Designing a minibinder for a bacterial DUF86 domain-containing protein

Our target is a bacterial DUF86 domain-containing protein, with this sequence: MYFVDKDKLTQKLTYLQALTDDYHESKNNQYAFERIAQMLIESSVDIGNMIIDAFILRDPGNYKDVIDILELENVITKETQQAINKTINIRKQFTYNYTALDIKAIMPMFDDALPYYKQFIKEVTTFLQQENVPVTAFGKGEN

The minibinder starts as: SQEEYDAYERLKPITKAMIREAMEGLGMTYAEALERVVRQLEEEMKGSPFKEAYAFAIHPLKQSAKRERAREAAQ

Modelled complex:
Amino acid sequence: MYFVDKDKLTQKLTYLQALTDDYHESKNNQYAFERIAQMLIESSVDIGNMIIDAFILRDPGNYKDVIDILELENVITKETQQAINKTINIRKQFTYNYTALDIKAIMPMFDDALPYYKQFIKEVTTFLQQENVPVTAFGKGEN
Amino acid sequence: SQEEYDAYERLKPITKAMIREAMEGLGMTYAEALERVVRQLEEEMKGSPFKEAYAFAIHPLKQSAKRERAREAAQ
């Protein structure tokens, strides 16, 4: 028996992988892009919160704190933390300013961050495997 | 077992509270708080039927303390 819900973590990591896989095609439909971009942020933070809770890491105060804690605890690299935090800065626009989203400004930010969301999945999977939480090794070698 | 899983779920908030009290109440650094809590949990484990739950709580705290001490030494 594992003290971490590996099936739920695998499900969430698989979902995040699917978001990264569908990202470029999503740019053909603004609503699809908006949903994928928003869920890239929300899914990574949700996975981060699960890890923080499961391994009794520092409690976060906000969405940036979650990703910062993962870097401080060597779950992810500084490069991944910095790239994801840039997109987290605009999270509230998807929630509260969705009728006036500046897609021309937002899309390049996610274009730049996408490789680091893929890297996040790899780094988190490696951490969990090192901590004896055997999640599925799905994203190995995928671009 | 389900009993070990339930014990760990109860132990998590207790452990977080012990760390917070060490930092806020005793003025310890994060690394000092973690090391203190590890010692406390190791002692509690001796009298507990939930050895696996305690071991699982203790391991990440030790790793976090090591990382925090390394950061302190590099400054």

Every structure and binding outcome here is a computational prediction, and none comes from an assay.

We begin with Lys66Arg, and predicted affinity stays about level with the starting design. Neither side chain makes a steady contact with the target from this spot on the binder's third helix. The starting sequence remains our working design.

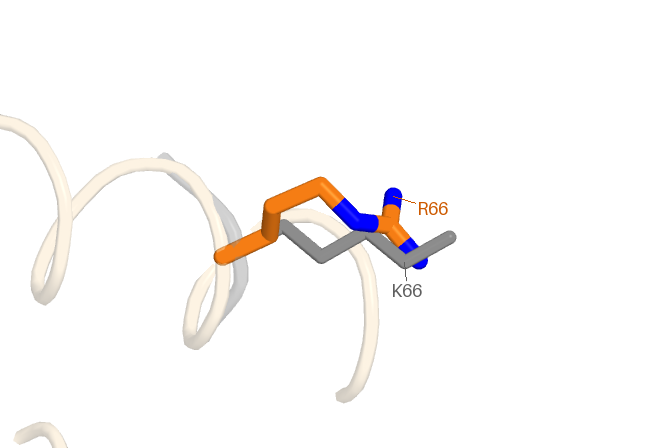
Lys66Arg, with no target residue near enough to draw; in the close-ups, the old side chain is gray, the new one orange and target residues blue. These views use one predicted model apiece and draw its polar contacts as dashes; a bond that most other predictions lack is treated as absent in the text.

Applied next, Glu4Asn + Phe56Tyr is predicted to be detrimental. In the first helix, Asn4 gives up the glutamate's contact with target Phe3. In the third, Tyr56 keeps Phe3 but trades target Val4 and Phe55 for Met1 and Tyr2. The binder shifts, and this step cannot separate the two mutations.

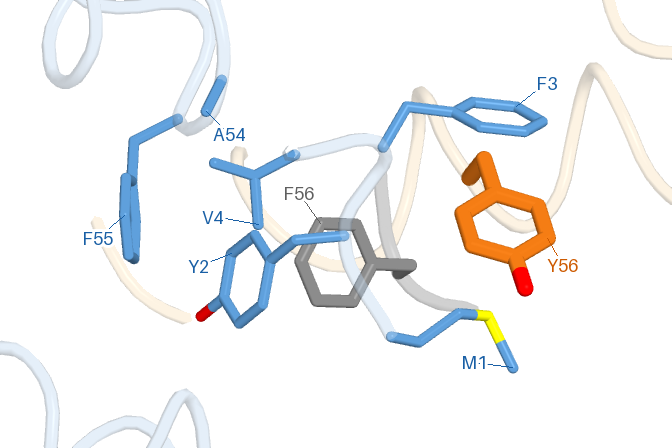
Phe56Tyr with target Met1, Tyr2, Phe3, Val4, Ala54 and Phe55.

We assess Tyr5Phe, and the modelled binder underperforms the working design. Without its hydroxyl, this first-helix ring still touches target Phe3 and adds Tyr2 and Phe138. But the binder moves, pulling its Glu52 and Ala53 off Phe3, which may outweigh the gains.

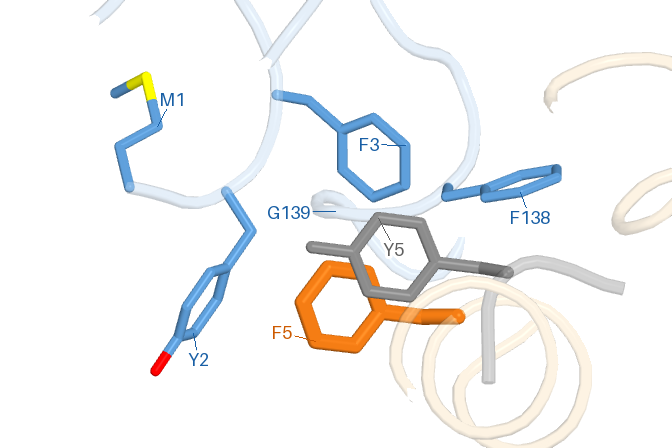
Tyr5Phe with target Met1, Tyr2, Phe3, Phe138 and Gly139.

With Tyr5Trp + Ala65Leu, predicted affinity is diminished. Trp5 rests on target Phe3 as the tyrosine did, and position 65 has no steady contact before or after. The binder shifts again, and its Tyr8 loses a hydrogen bond to the backbone of target Ala54. We keep Tyr5.

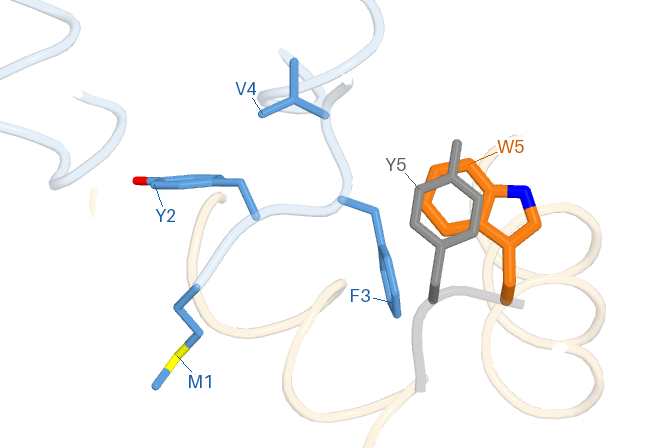
Tyr5Trp with target Met1, Tyr2, Phe3 and Val4.

Tyr8Ala is predicted to be strongly detrimental. The binder's Tyr8 spans target Phe3 and Ile56 while making that bond to Ala54. Alanine retains only the Phe3 contact, and the binding position changes. A methyl group presumably cannot replace a ring that both covers hydrophobic surface and carries a hydrogen-bonding tip.

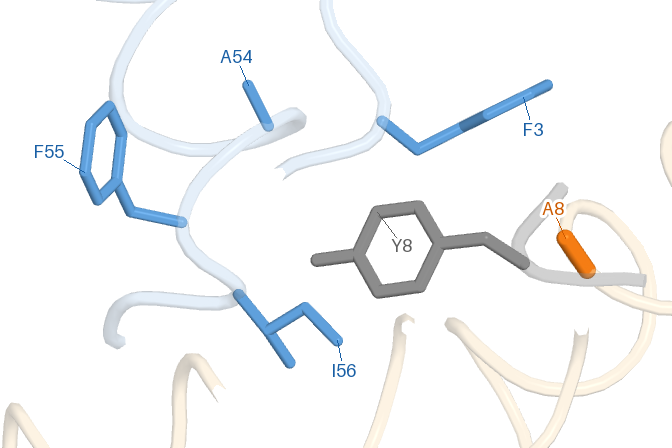
Tyr8Ala with target Phe3, Ala54, Phe55 and Ile56.

Next is Tyr8Glu + Ala57Gln, and the binder falls far below the working design in the prediction. No reliable binding arrangement emerges, so we have no new contacts to read. A charge may suit Tyr8's hydrophobic surroundings poorly, but the binder's Ala57, which grazes target Ile56, changes too.

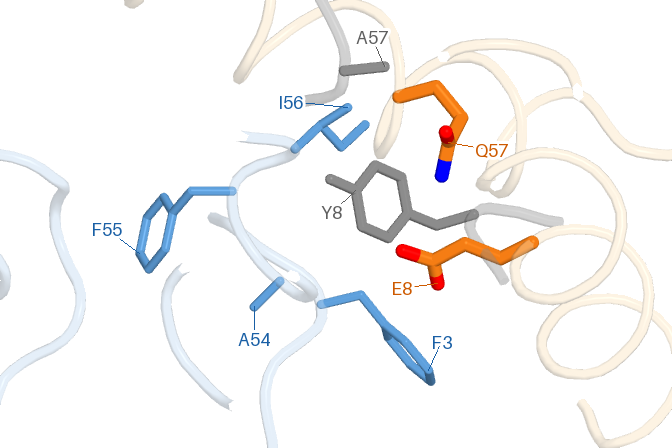
Tyr8Glu + Ala57Gln with target Phe3, Ala54, Phe55 and Ile56.

For Tyr8Thr, computed affinity is greatly diminished. Threonine holds no steady contact with the target, and the binder slips out of position. A hydroxyl on so short a side chain is evidently not enough, which suggests that the tyrosine's size and reach matter. Tyr8 stays.

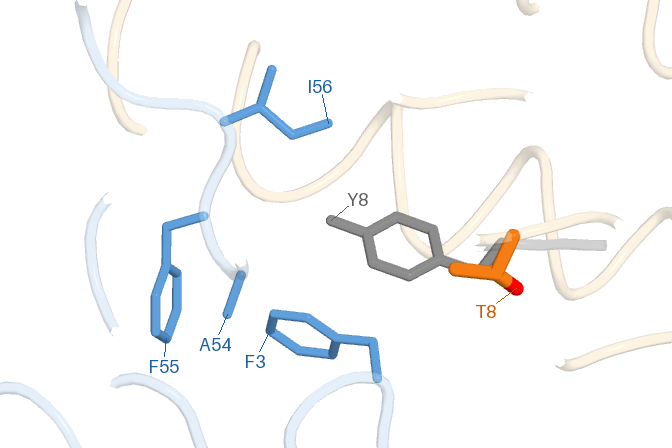
Tyr8Thr with target Phe3, Ala54, Phe55 and Ile56.

Applied to the working design, Tyr30Phe + Ala57Val is expected to harm binding severely. Tyr30, in the binder's second helix, normally lies against target Arg58, but this variant cannot be placed with confidence. The missing hydroxyl, the extra bulk near target Ile56, or both could be responsible.

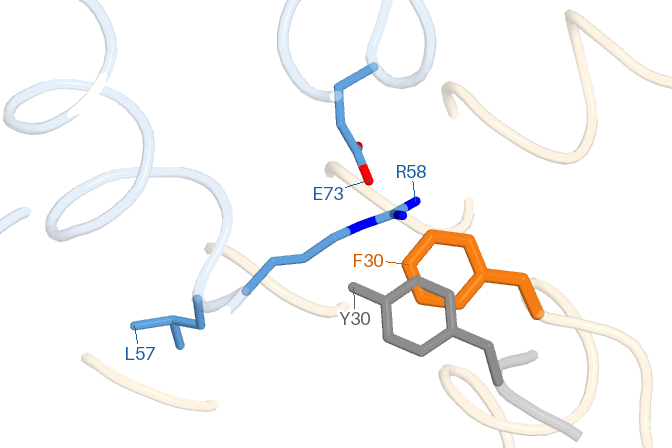
Tyr30Phe with target Leu57, Arg58 and Glu73.

We assess Tyr30Leu + Glu52Tyr, and the model puts it far behind the working design. The pair removes the ring beside target Arg58 and enlarges a third-helix residue that touches target Phe3. Again the complex is too uncertain to interpret, and neither mutation can be singled out.

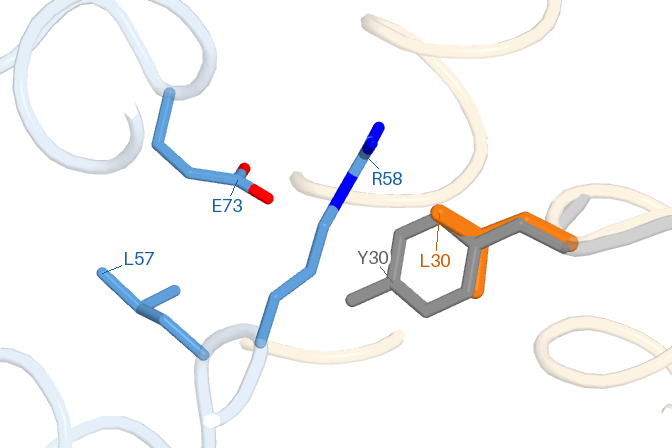
Tyr30Leu, laid onto the earlier design's pose, with target Leu57, Arg58 and Glu73.

With Pro60Val + Gln63Met, predicted affinity improves. Pro60 touches target Phe55, whereas valine reaches both Phe55 and Ile56. Met63 lies against target Glu131, where glutamine had no steady partner. Around target Glu73, the binder's Tyr30 gains a hydrogen bond, while its Ser64 loses one and its Arg67 loses a salt bridge. Broader nonpolar packing may explain the gain, as may removing a proline from the third helix, but the credit belongs to the pair. This becomes the working design.

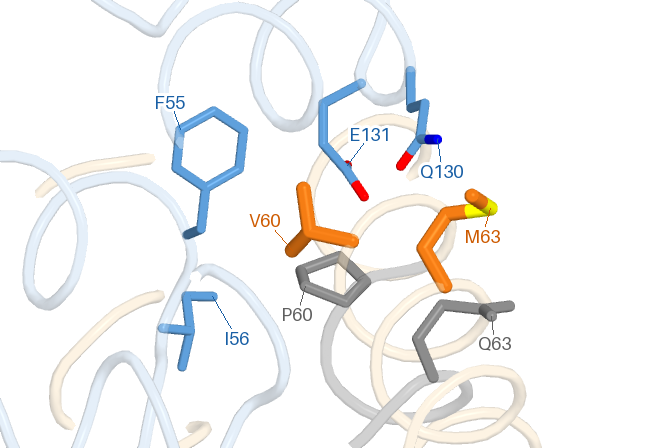
Pro60Val + Gln63Met with target Phe55, Ile56, Gln130 and Glu131.

On this new background, Arg67Phe + Arg71Gln is predicted to be very damaging. Arg67 hydrogen-bonds to target Glu73 and Asn74 and forms a salt bridge with Glu131, while phenylalanine merely leans on Asn74. Gln71 removes a positive charge near target Arg58 and bonds to the backbone of Leu72. Losing Arg67's polar network is a plausible cause, though the mutations are not separated.

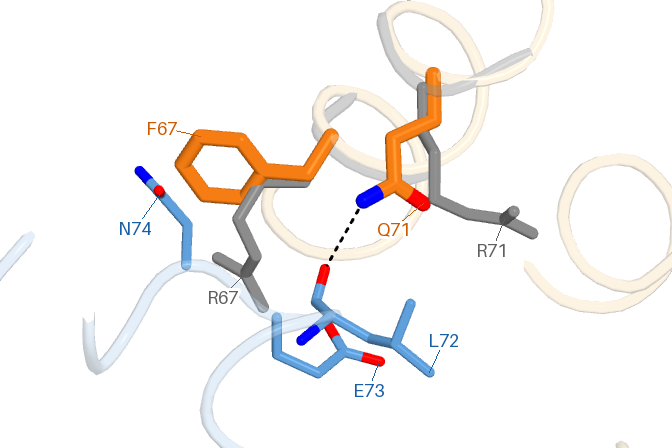
Arg67Phe + Arg71Gln, with the old binder laid onto the new pose, beside target Leu72, Glu73 and Asn74.

Now we assess Glu68Gln, and the modelled binder outperforms the working design. Glutamate here on the third helix forms a salt bridge with target Arg58. Glutamine instead hydrogen-bonds to the backbone of target Leu72, as its amide can donate a hydrogen where a carboxylate cannot. The binder's Ser64 and Arg67 also recover their hydrogen bond and salt bridge to target Glu73. That set of contacts appears to be worth more than the lost charge pair, and we carry Gln68 forward.

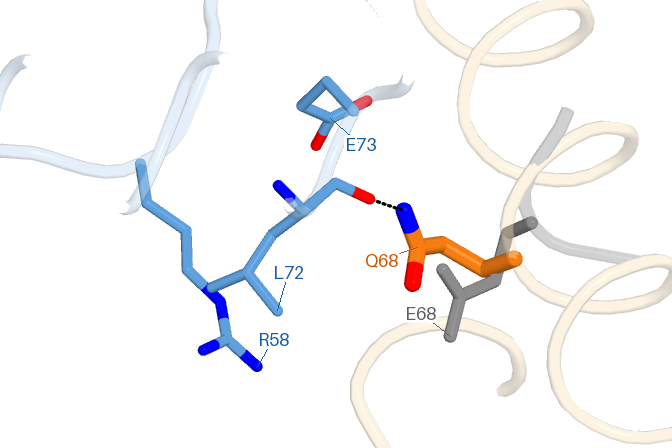
Glu68Gln with target Arg58, Leu72 and Glu73.

For Lys12Gln + Leu61Gly, predicted affinity drops sharply. The first helix's Lys12 pairs with target Asp53 and lies along Ile56, whereas glutamine only bonds to the Asp53 backbone. Leu61 also covers target Ile56, but glycine just brushes Leu57, and the binder's Val60 comes off Ile56 as well. Uncovering that hydrophobic residue, losing the salt bridge and putting flexible glycine in a helix could all contribute.

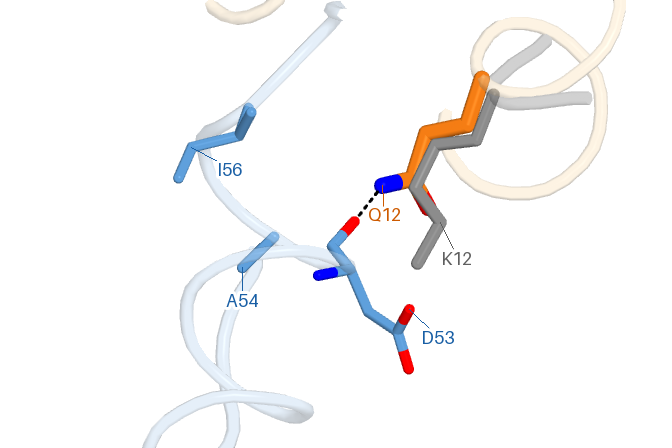
Lys12Gln with target Asp53, Ala54 and Ile56.

Applied on its own, Phe56Tyr is predicted to be detrimental. The ring keeps target Met1 and Phe3 but exchanges Val4 for Tyr2. It also leaves Val4 in the earlier paired step, so the added hydroxyl probably draws it away from a favorable nonpolar seat. We keep Phe56.

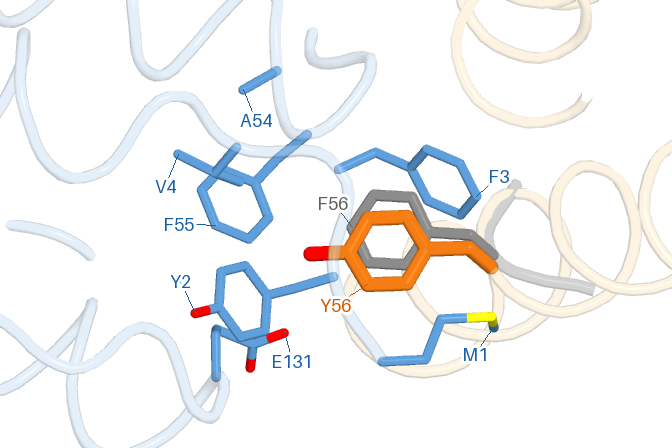
Phe56Tyr with target Met1, Tyr2, Phe3, Val4, Ala54, Phe55 and Glu131.

We assess Arg20Ile, and in the model it performs much like the working design. Arg20, on the first helix, forms a salt bridge with target Asp59, while isoleucine finds no steady partner. The bridge seems dispensable, perhaps because the binder's Lys16 also engages Asp59. With no clear gain, Arg20 stays.

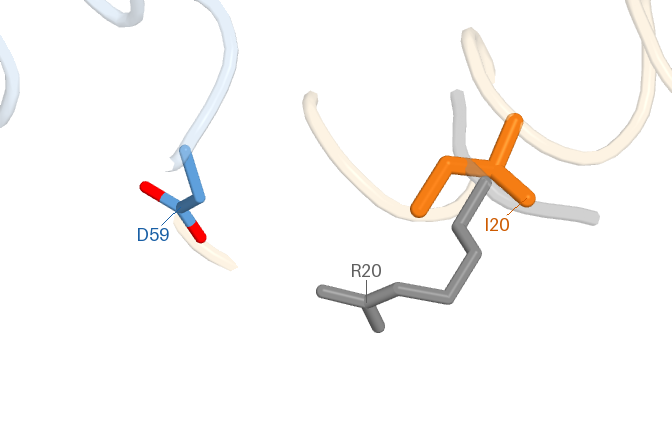
Arg20Ile with target Asp59.

With Glu52Ser, computed affinity is greatly diminished. In the working design, Glu52 hydrogen-bonds to target Tyr2 and rests against Phe3. Serine may be too short to do both, but the variant yields no trustworthy complex in which to check that.

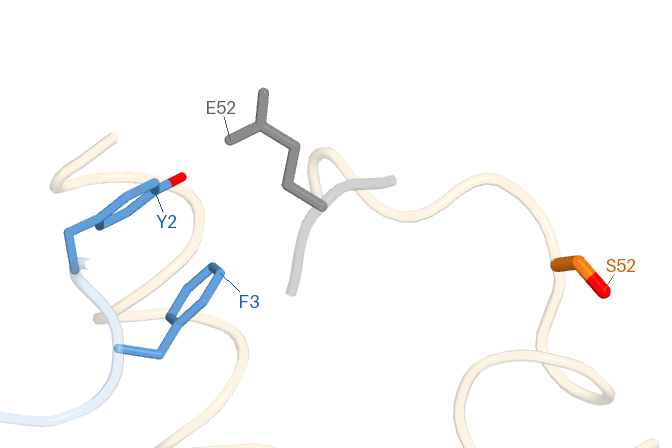
Glu52Ser, laid onto the earlier design's pose, with target Tyr2 and Phe3.

The best design overall carries Pro60Val + Gln63Met + Glu68Gln. It is predicted to bind far better than the start, with a confidently modelled interface, and its sequence is: SQEEYDAYERLKPITKAMIREAMEGLGMTYAEALERVVRQLEEEMKGSPFKEAYAFAIHVLKMSAKRQRAREAAQ

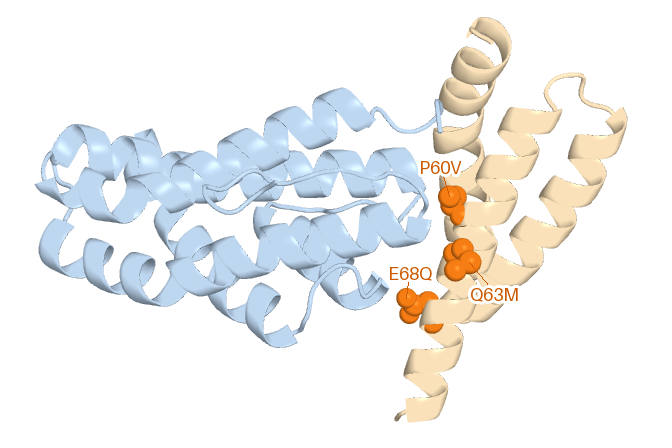
The whole final complex, with the target pale blue, the binder pale orange and side chains that differ from the start as orange spheres.

So what does this target want? The predictions favor close cover of its hydrophobic loop residues, especially Phe3 and Ile56. On the binder, that means tyrosine at 8 to span both and bond to the target's Ala54 backbone, phenylalanine at 56, and glutamate at 52 against target Tyr2 and Phe3. Valine at 60, introduced with methionine at 63, extends the cover, although Met63 has no steady contact in the final model.

Around that patch, the predictions favor glutamine at binder position 68 for the backbone of target Leu72. They also support keeping the binder's Lys12 by target Asp53, its Leu61 on Ile56, its Tyr30 by Arg58 and Glu73, and its Arg67 and Arg71 along the stretch from Glu71 to Asn74, though these are only ever changed in pairs.

The predictions argue against shortening the binder's Tyr8 or Glu52, adding a hydroxyl to Phe56, or removing the one on Tyr5. Positions 20 and 66 tolerate the substitutions tried. And a salt bridge is not automatically worth keeping: at position 68, the model prefers a neutral amide that bonds to the target's backbone.